# Design review: an antibody Fv against ribosomal protein bS6

The target was bS6 from Pseudomonadota, a protein of the small ribosomal subunit. Its binding site covered several strands and the neighbouring helices and loops.

Target sequence: MNCYEHTFIAKQDLSESQNQKLIDKYENIINKNLGKVLKTEKWGLRNLAYKIKNNRKGFYFHIKFEGVGKTVEELEGAENIDEILLRFLTVKVKKHDLDINYFEKKDDYKP

Starting Fv: VH: QVQLVQSGAEVKKPGASVKVSCKAFGYTFTKYGIHWVRQAPGQGLEWVGWIGPDDGETNYAQKFQGRVTMTRDTSISTAYMELSRLRSDDTAVYYCARERNKSFILAIWGQGTMVTVSS VL: DIQMTQSPSSVSASVGDRVTIACRASESFIGSVNWYQQRPGKAPQLLIYATSTLHSGVPSRFSGSGSGTDFTLTINSLQPEDFATYYCQQGWDPPITFGGGTKLEIK

Co-folded model of the target and the binder:
């Protein structure tokens, strides 16, 4: 099992209920495909560096999980065809730091 | 097999326009963005811009804003880059590249199209 | 915009050597660095993505690492086919930017 950290950005006009359904969807894909979700973080609505599909902002999500190459392939495959998602990225890491919330360590506000 | 095949070399005079094509094979064309990257002789790689998946939204590097237009014809799985008001310093190989996914990792590259701008 | 500064601009090494190429971002960013190999007269090819993940078919002698603003590409046990120019690239924050390239010449 490898350690992965996954960040994805969704359209700006989602309700909290829709955001939670989105999280549930991708957590289920990870868990169903030889993975184990360890932590999911909501980083909130944030400015984008450029407009994507008429969105100047997006909801940021971060999932720390364990899995294998197939886990990542299935996750990213589903995300790539999801019209709600604007961007995503998976990074393989040596070890998760589950005691640190990424948002708490950075000031990523830009007007 | 997934591949991108570009149109042939072009020779143009200053002030003209060039339109380079990039035909995609082996995947669902509208589900991946296409980037354009150029390389002047002996120089590094320079991002020109991108036409995105689905609705084909475009984003251009500031240097090319107002001179470049990126389009696509989804019925023939072909992307286009048109550069107008050509200058001699636009002489370069122009590559199209398909992103791996929505993360701007350029996984598949065309063979390149040499555009020469000379009097 | 995030600028990528790559060093050295060229390096001369022998087969079997270990070579390390550095890439520095002008500011910290959310995301990772990709690495491309370009052999003379050919299109660039993806080598490493997401900082440390080898693209399919890339030999294990290649590795990537880094975080924050500092990233590296390492070739352990240089082979004759590794003669090429290497580019780093950031793509999370458009515009996409590349490093200036490192030309690897084999003695």
């Amino acid at each position: 099992m490898n350690c992965y950290e996954h960040t994805f950005i969704a359209k700006q006009d989602l309700s909290e209920s829709q955001n939670q359904k989105l999280i549930d969807k991708y957590e289920n894909i990870i868990n169903k495909n030889l993975g184990k979700v360890l932590k999911t973080e909501k980083w909130g609505l944030r400015n984008l560096a450029y407009k994507i599909k008429n969105n100047r902002k997006g909801f940021y999500f971060h999932i720390k999980f364990e899995g294998v190459g197939k886990t990542v392939e299935e996750l990213e495959g589903a995300e790539n065809i999801d019209e709600i998602l604007l961007r995503f990225l998976t990074v393989k890491v040596k070890k998760h730091d589950l005691d640190i919330n990424y948002f708490e360590k950075k000031d990523d506000y830009k007007p | 097999q997934v591949q991108l095949v570009q149109s042939g070399a072009e020779v143009k005079k200053p002030g003209a326009s060039v339109k380079v094509s990039c035909k995609a094979f082996g995947y669902t064309f509208t589900k991946y963005g296409i980037h354009w990257v150029r390389q002047a002789p002996g120089q590094g790689l320079e991002w020109v811009g991108w036409i995105g998946p689905d609705d084909g939204e475009t984003n251009y590097a500031q240097k090319f804003q107002g001179r470049v237009t990126m389009t696509r014809d989804t019925s023939i799985s072909t992307a286009y880059m048109e550069l107008s008001r050509l200058r001699s310093d636009d002489t370069a190989v122009y590559y199209c590249a398909r992103e791996r996914n929505k993360s701007f990792i350029l996984a598949i590259w065309g063979q390149g199209t040499m555009v020469t701008v000379s009097s | 915009d995030i600028q990528m500064t790559q060093s050295p601009s060229s390096v001369s090494a022998s087969v079997g050597d270990r070579v390390t190429i550095a890439c520095r971002a002008s500011e910290s960013f959310i995301g990772s660095v990709n690495w491309y190999q370009q052999r003379p007269g050919k299109a660039p090819q993806l080598l490493i993505y997401a900082t440390s993940t080898l693209h399919s078919g890339v030999p294990s002698r290649f590795s990537g690492s880094g975080s924050g603003t500092d990233f590296t590409l390492t070739i352990n046990s240089l082979q004759p086919e590794d003669f090429a120019t290497y580019y780093c690239q950031q793509g999370w924050d458009p515009p996409i930017t590349f490093g200036g390239g490192t030309k690897l010449e084999i003695k």

All structures were computer models, and every effect on binding was predicted from them rather than measured. Numbering is sequential along each chain; binder residues are marked VH or VL, and unmarked residues belong to the target.

At the start, CDR-H2 lay against the target's Y50–K53 loop, CDR-H3 reached E76 and the stretch from E79 to F88, and VL W92 rested on the strands. Each step modified the parent sequence, meaning the best design up to that point.

## CDR-L3 and the surroundings of target Y50

Relative to the parent sequence, VL G91R made the Fv a far poorer predicted binder. The glycine had no consistent target contact, and the arginine variant could not be placed reliably. Lack of room for a long, charged side chain is one possible reason.

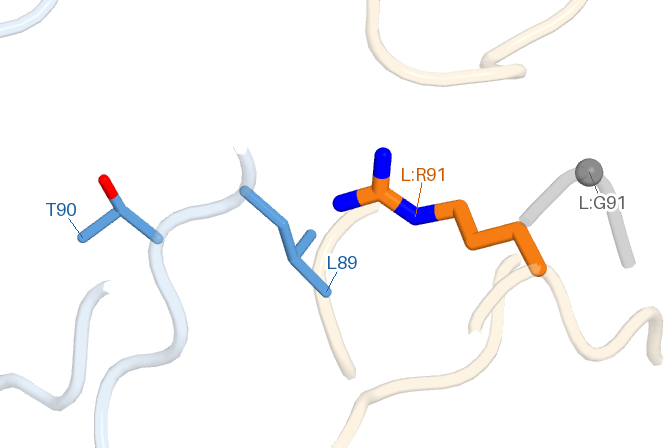
VL G91R near target L89 and T90, with the old side chain gray, the new one orange and target residues blue. Dashes in these pictures mark polar contacts in a single prediction; the text goes by what most predictions agree on, which may be fewer bonds.

Predicted affinity with VL P94G showed a large improvement, and this variant became the parent sequence. Proline had rested against Y50, whereas glycine hydrogen-bonded to it through the backbone, with VL P95 taking over the packing. VH N59 and VH S103 gained bonds to the target backbone, although VH K102 lost those to R87 and F88. Removing the rigid ring may have let the loop settle better around Y50.

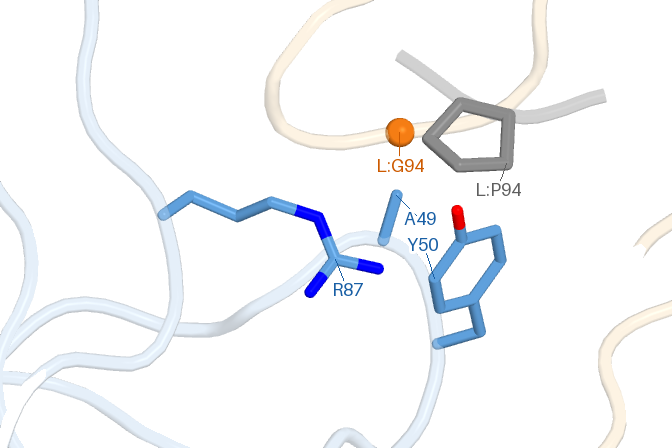
VL P94G beside target A49, Y50 and R87.

The next step tested VH N59D + VL S28K, giving a looser predicted binder. The aspartate kept the asparagine's contacts and added a salt bridge to R56, while the lysine reached Y102 and F103. However, the pose shifted, and CDR-H3 lost hydrogen bonds to N80 and F88. Those losses may have outweighed the gains, though neither substitution could be blamed alone.

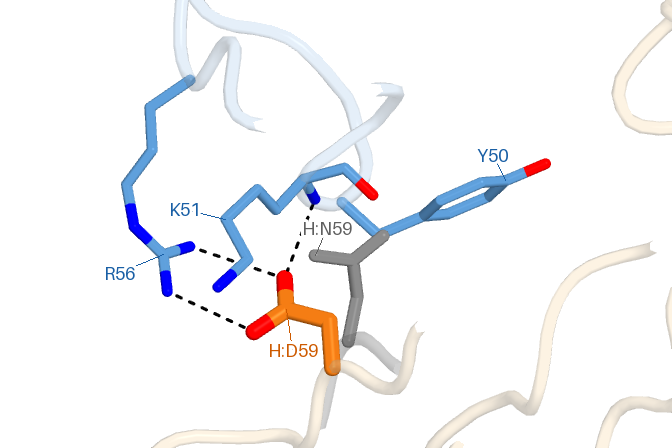
VH N59D with target Y50, K51 and R56, the old binder laid onto the new pose.

## The loops around target R87

Compared with the parent sequence, VH F104Q made a better predicted binder and was carried forward. Phenylalanine had only packed against R87; glutamine kept that contact and hydrogen-bonded to both R87 and Y50. Its amide plausibly suited these polar groups, and shedding the ring's bulk may also have helped.

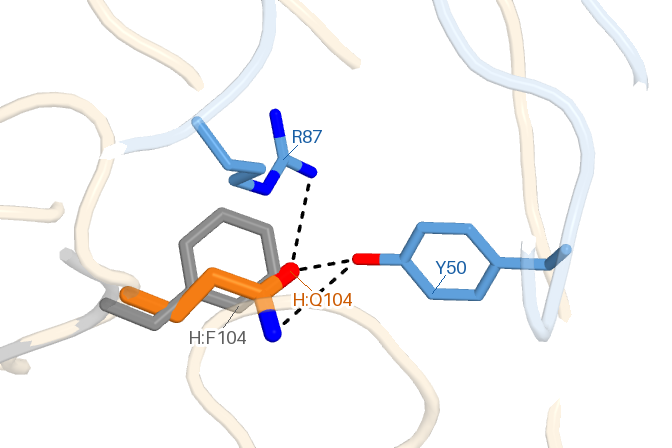
VH F104Q with target Y50 and R87.

Computed affinity declined with VH K102H. Lysine had hydrogen-bonded to the backbone of E79, N80, D82 and L85. Histidine still touched N80 and F88 but lost that network, and the salt bridge from VH D54 to K53 disappeared. A shorter, mostly neutral ring probably could not replace an ammonium group among backbone carbonyls.

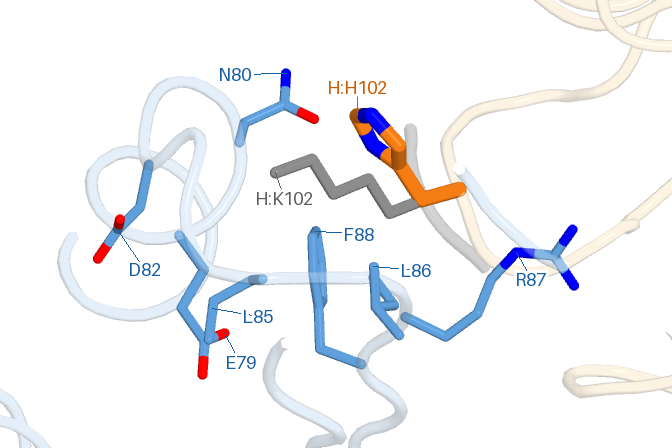
VH K102H among target E79, N80, D82, L85 and F88.

When VL D93F was evaluated, the result was a looser predicted binder. Phenylalanine lay against I9, Y60 and R87 but gave up the aspartate's hydrogen bond to Y60. VH W50, VH Q104 and VL W92 also lost contacts with R87, suggesting that the ring disturbed the arrangement around that arginine.

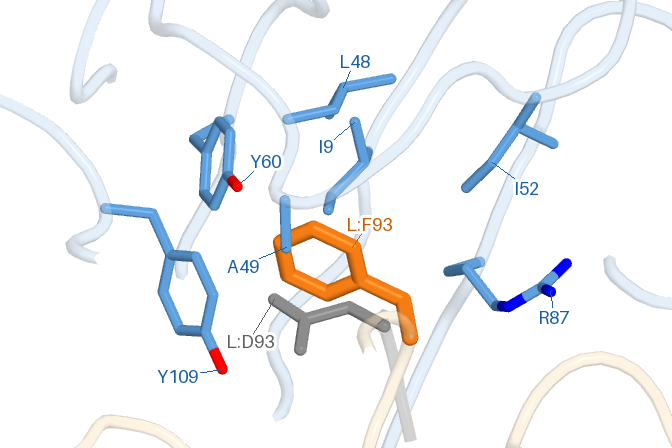
VL D93F facing target I9, Y60 and R87.

## CDR-H1, CDR-H2 and the VL loops

VH Y32I left the Fv about equivalent to the parent sequence in predicted binding and was not retained. Tyrosine had only grazed N80, and isoleucine made no lasting contact, so this CDR-H1 position appeared to contribute little.

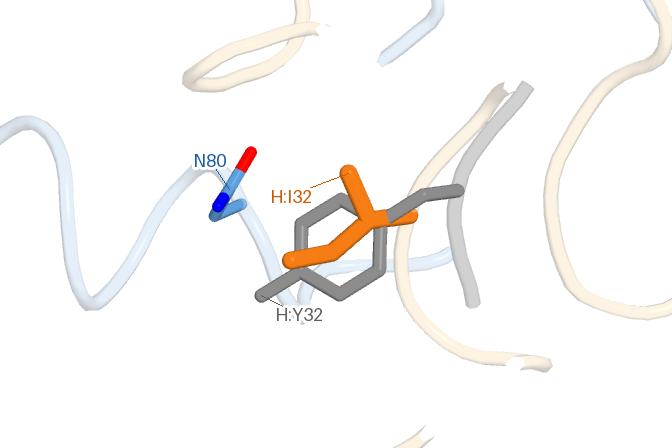
VH Y32I near target N80.

Modelled affinity fell with VH E57R. Glutamate had lain against I52 and K53 and bonded to the K53 backbone; arginine touched R56 instead. The VH D54 salt bridge to K53 and the VH N59 bond to K51 were also lost, despite a new bridge from VH K31 to E83. A positive charge probably suited this lysine-rich loop poorly.

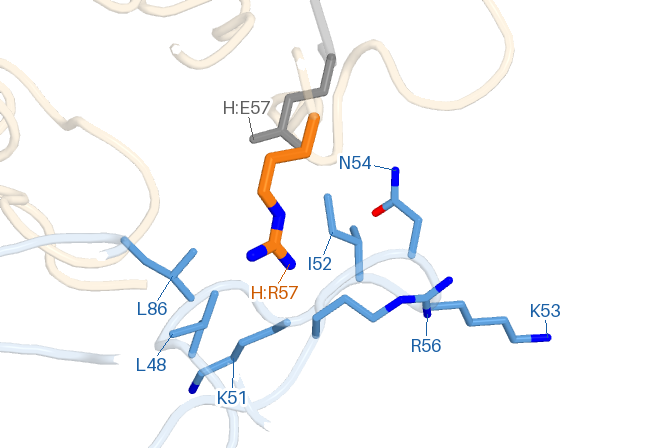
VH E57R beside target K51, I52, K53 and R56.

With VL G31W + VL D93L, the Fv was predicted to bind about as tightly as the parent sequence, which stayed in place. Where glycine had only brushed the target, tryptophan reached T7, W43, F103 and P111, but VL I30 lost W43. Leucine traded the aspartate's hydrogen bond to Y60 for packing on I9 and Y60. The added hydrophobic contact brought no net benefit, though opposing effects could have cancelled.

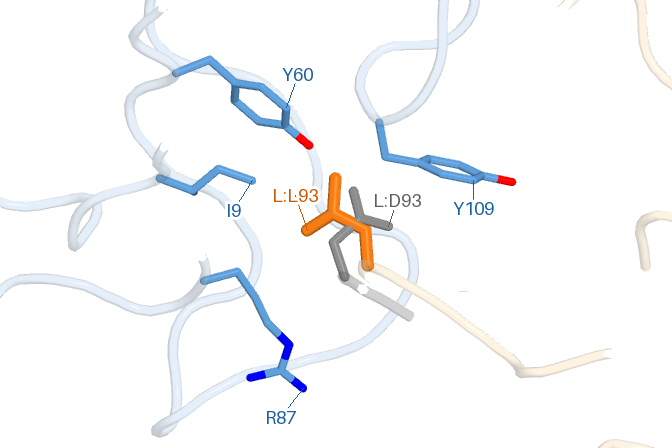
VL D93L with target I9, Y60 and R87.

Relative to the parent sequence, VH N59P + VL G94S made a roughly equivalent predicted binder and was not kept. Proline stayed against Y50 but lacked the asparagine's bond to the K51 backbone. Serine, like glycine, only skimmed A49 and Y50. New contacts elsewhere, including VH W50 on Y50, may have offset the missing bond.

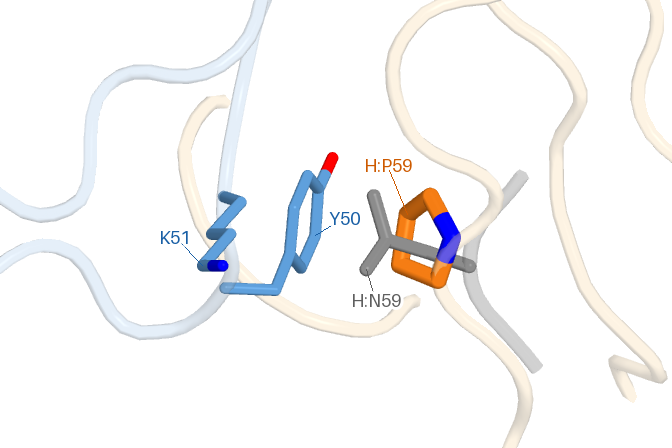
VH N59P next to target Y50 and K51.

## CDR-H3 and its neighbouring loops

Predicted affinity dropped sharply with VH Q104Y + VL G94L. Both new side chains pressed on Y50, and tyrosine kept the glutamine's hydrogen bond to Y50 but not to R87. VH N59 lost its hold on Y50 and K51. Crowding around Y50 seems likely, although the substitutions were not tested separately.

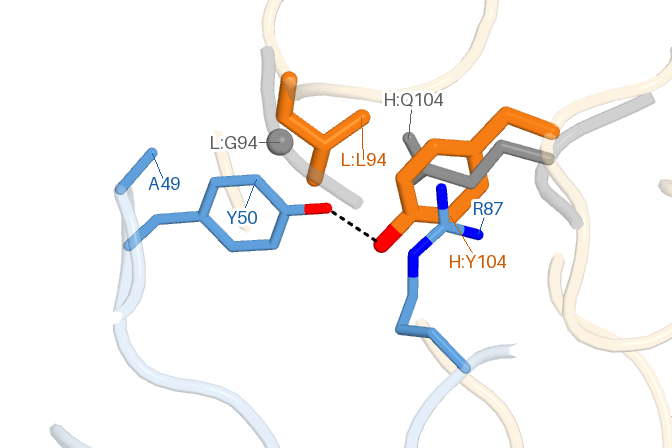
VH Q104Y + VL G94L around target A49, Y50 and R87.

The step testing VH S103M gave about as tight a predicted binder as the parent sequence, so serine stayed. Methionine exchanged a hydrogen bond to the F88 backbone for packing against that residue. VH N101 moved from F88 to bond with N80, while VH R100 lost its salt bridge to E76, in what appeared to be an even trade.

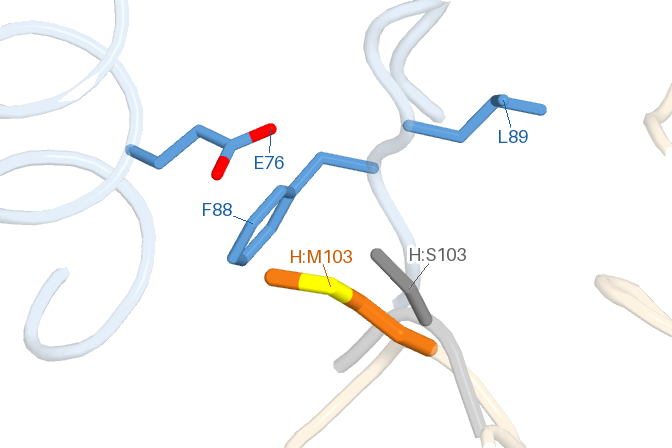
VH S103M near target E76, F88 and L89.

Against the parent sequence, VH N101R + VH Q104F made a far poorer predicted binder. Arginine touched N80 where asparagine had touched F88, and phenylalanine packed on Y50 and R87 without the glutamine's hydrogen bonds. VH S103 also lost its bond to F88. This agreed with the earlier preference for glutamine over phenylalanine, but the arginine's share was unresolved.

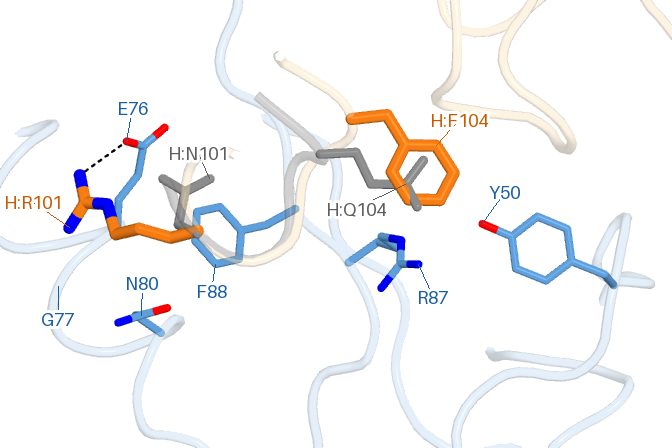
VH N101R + VH Q104F with target Y50, N80, R87 and F88.

Computed affinity showed a large decline with VL S32L + VL A50Q. Leucine lay against L89 as serine had, and glutamine replaced the alanine's glancing contact with packing on T90 and a hydrogen bond to E76. VL D93 lost its packing on R87, but the contacts did not explain so large a drop.

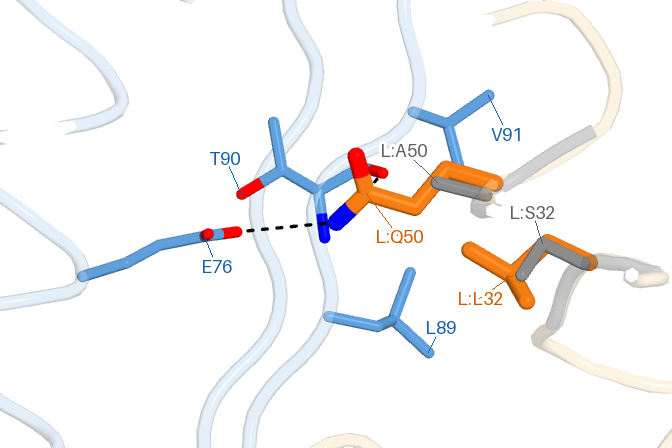
VL S32L + VL A50Q facing target E76, L89, T90 and V91.

Evaluating VH K102V + VH Q104D gave a far looser predicted binder. No reliable pose emerged, so new contacts could not be assigned. Valine presumably could not reproduce the lysine's bonds to the target backbone; the effect of aspartate in place of the glutamine beside Y50 and R87 remained unknown.

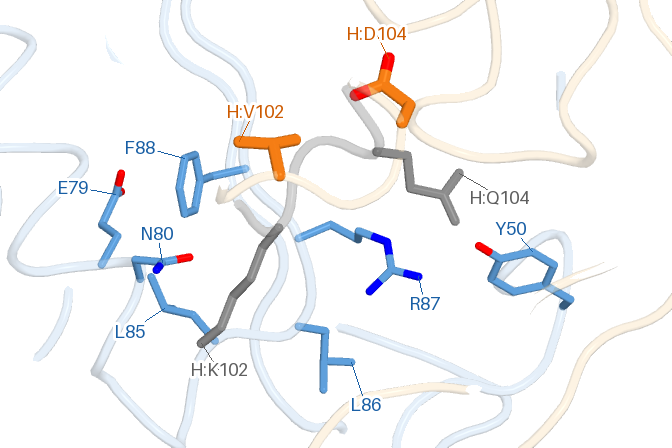
VH K102V + VH Q104D laid onto the earlier design's pose, near target Y50, N80, R87 and F88.

VH S103Y made the Fv a far poorer predicted binder than the parent sequence. Tyrosine hydrogen-bonded to E76 and lay against E76, F88 and L89, but the serine's bond to F88 vanished, as did the bonds from VH K102 to N80. Since flexible methionine had been tolerated, the rigid ring may have displaced the neighbouring lysine.

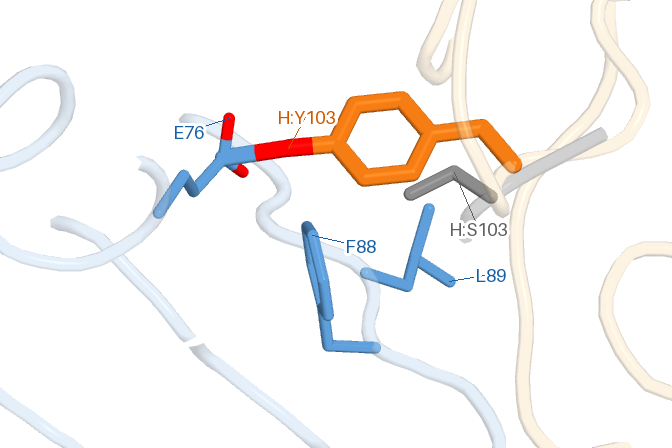
VH S103Y among target E76, F88 and L89.

Expected affinity declined with VH K102F. The ring rested on R87 and F88 but could not donate the lysine's hydrogen bonds to the target backbone. As with histidine, VH D54 lost its bridge to K53. Aromatic packing again seemed a poor replacement for the polar network.

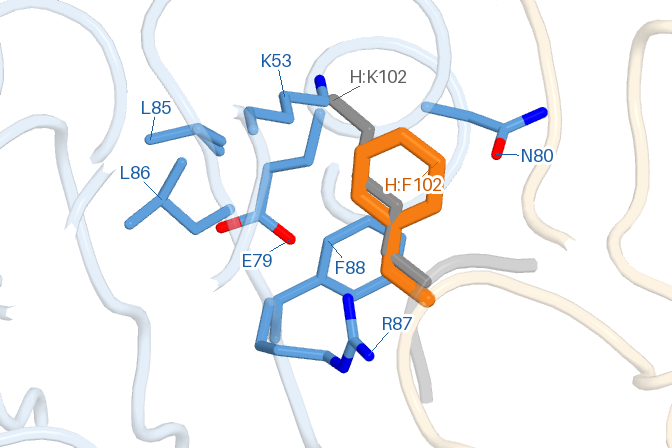
VH K102F with target K53, E79, N80, R87 and F88.

The step combining VH G52D + VH Q104V gave a tighter predicted binder, which became the parent sequence. Aspartate formed a salt bridge to K53 where glycine had made no stable contact, and VH E57 gained one to K51. Valine only grazed R87, giving up the glutamine's hydrogen bonds. Better charge pairing may have outweighed that loss, or the smaller valine may itself have helped; neither was tested alone.

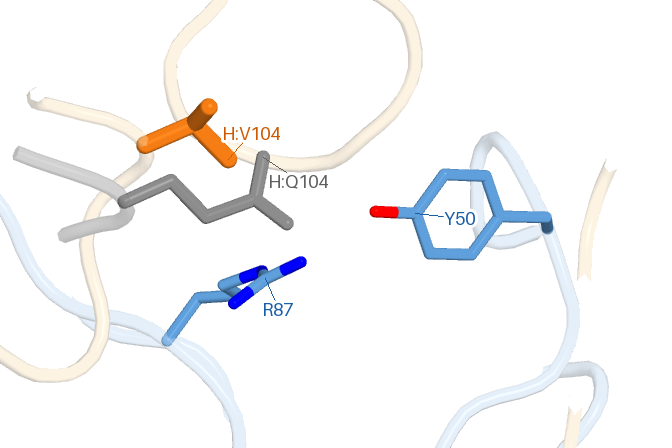
VH Q104V beside target Y50 and R87.

## The interface as a whole

The best design carried VH G52D + VH Q104V + VL P94G. It had a confidently modelled interface and was predicted to bind far better than the start.

Final Fv: VH: QVQLVQSGAEVKKPGASVKVSCKAFGYTFTKYGIHWVRQAPGQGLEWVGWIDPDDGETNYAQKFQGRVTMTRDTSISTAYMELSRLRSDDTAVYYCARERNKSVILAIWGQGTMVTVSS VL: DIQMTQSPSSVSASVGDRVTIACRASESFIGSVNWYQQRPGKAPQLLIYATSTLHSGVPSRFSGSGSGTDFTLTINSLQPEDFATYYCQQGWDGPITFGGGTKLEIK

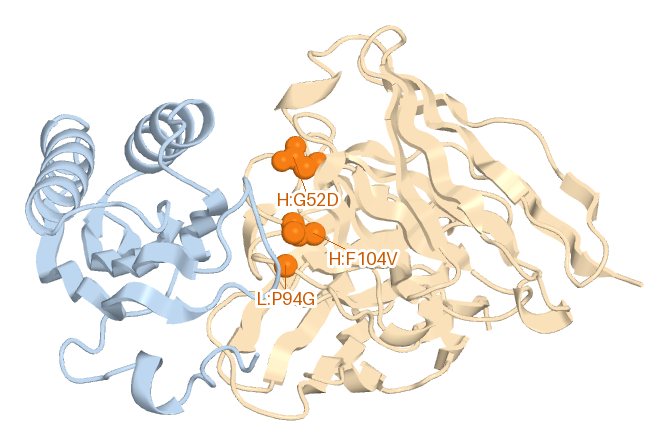
The final complex, with the target pale blue, the binder pale orange and side chains that differ from the start as orange spheres.

The predictions favored acidic residues at VH 52, 54 and 57, facing target K51 and K53, and lysine at VH 102 to engage the backbone between E79 and L85. Around target Y50, which was held by VH W47, VH W50, VH N59 and VL P95, they favored a small, flexible residue at VL 94 and a non-aromatic one at VH 104: glutamine, or valine alongside VH D52. VL W92 on the strands and the salt bridges from VH E99 to R87 and VH R100 to E76 also featured in the final interface, but these residues were never varied.

The predictions argued against arginine at VL 91 or VH 57, and against aromatic rings at VH 102–104 or VL 93. Extra packing was a poor guide on this target, particularly when it cost existing hydrogen bonds.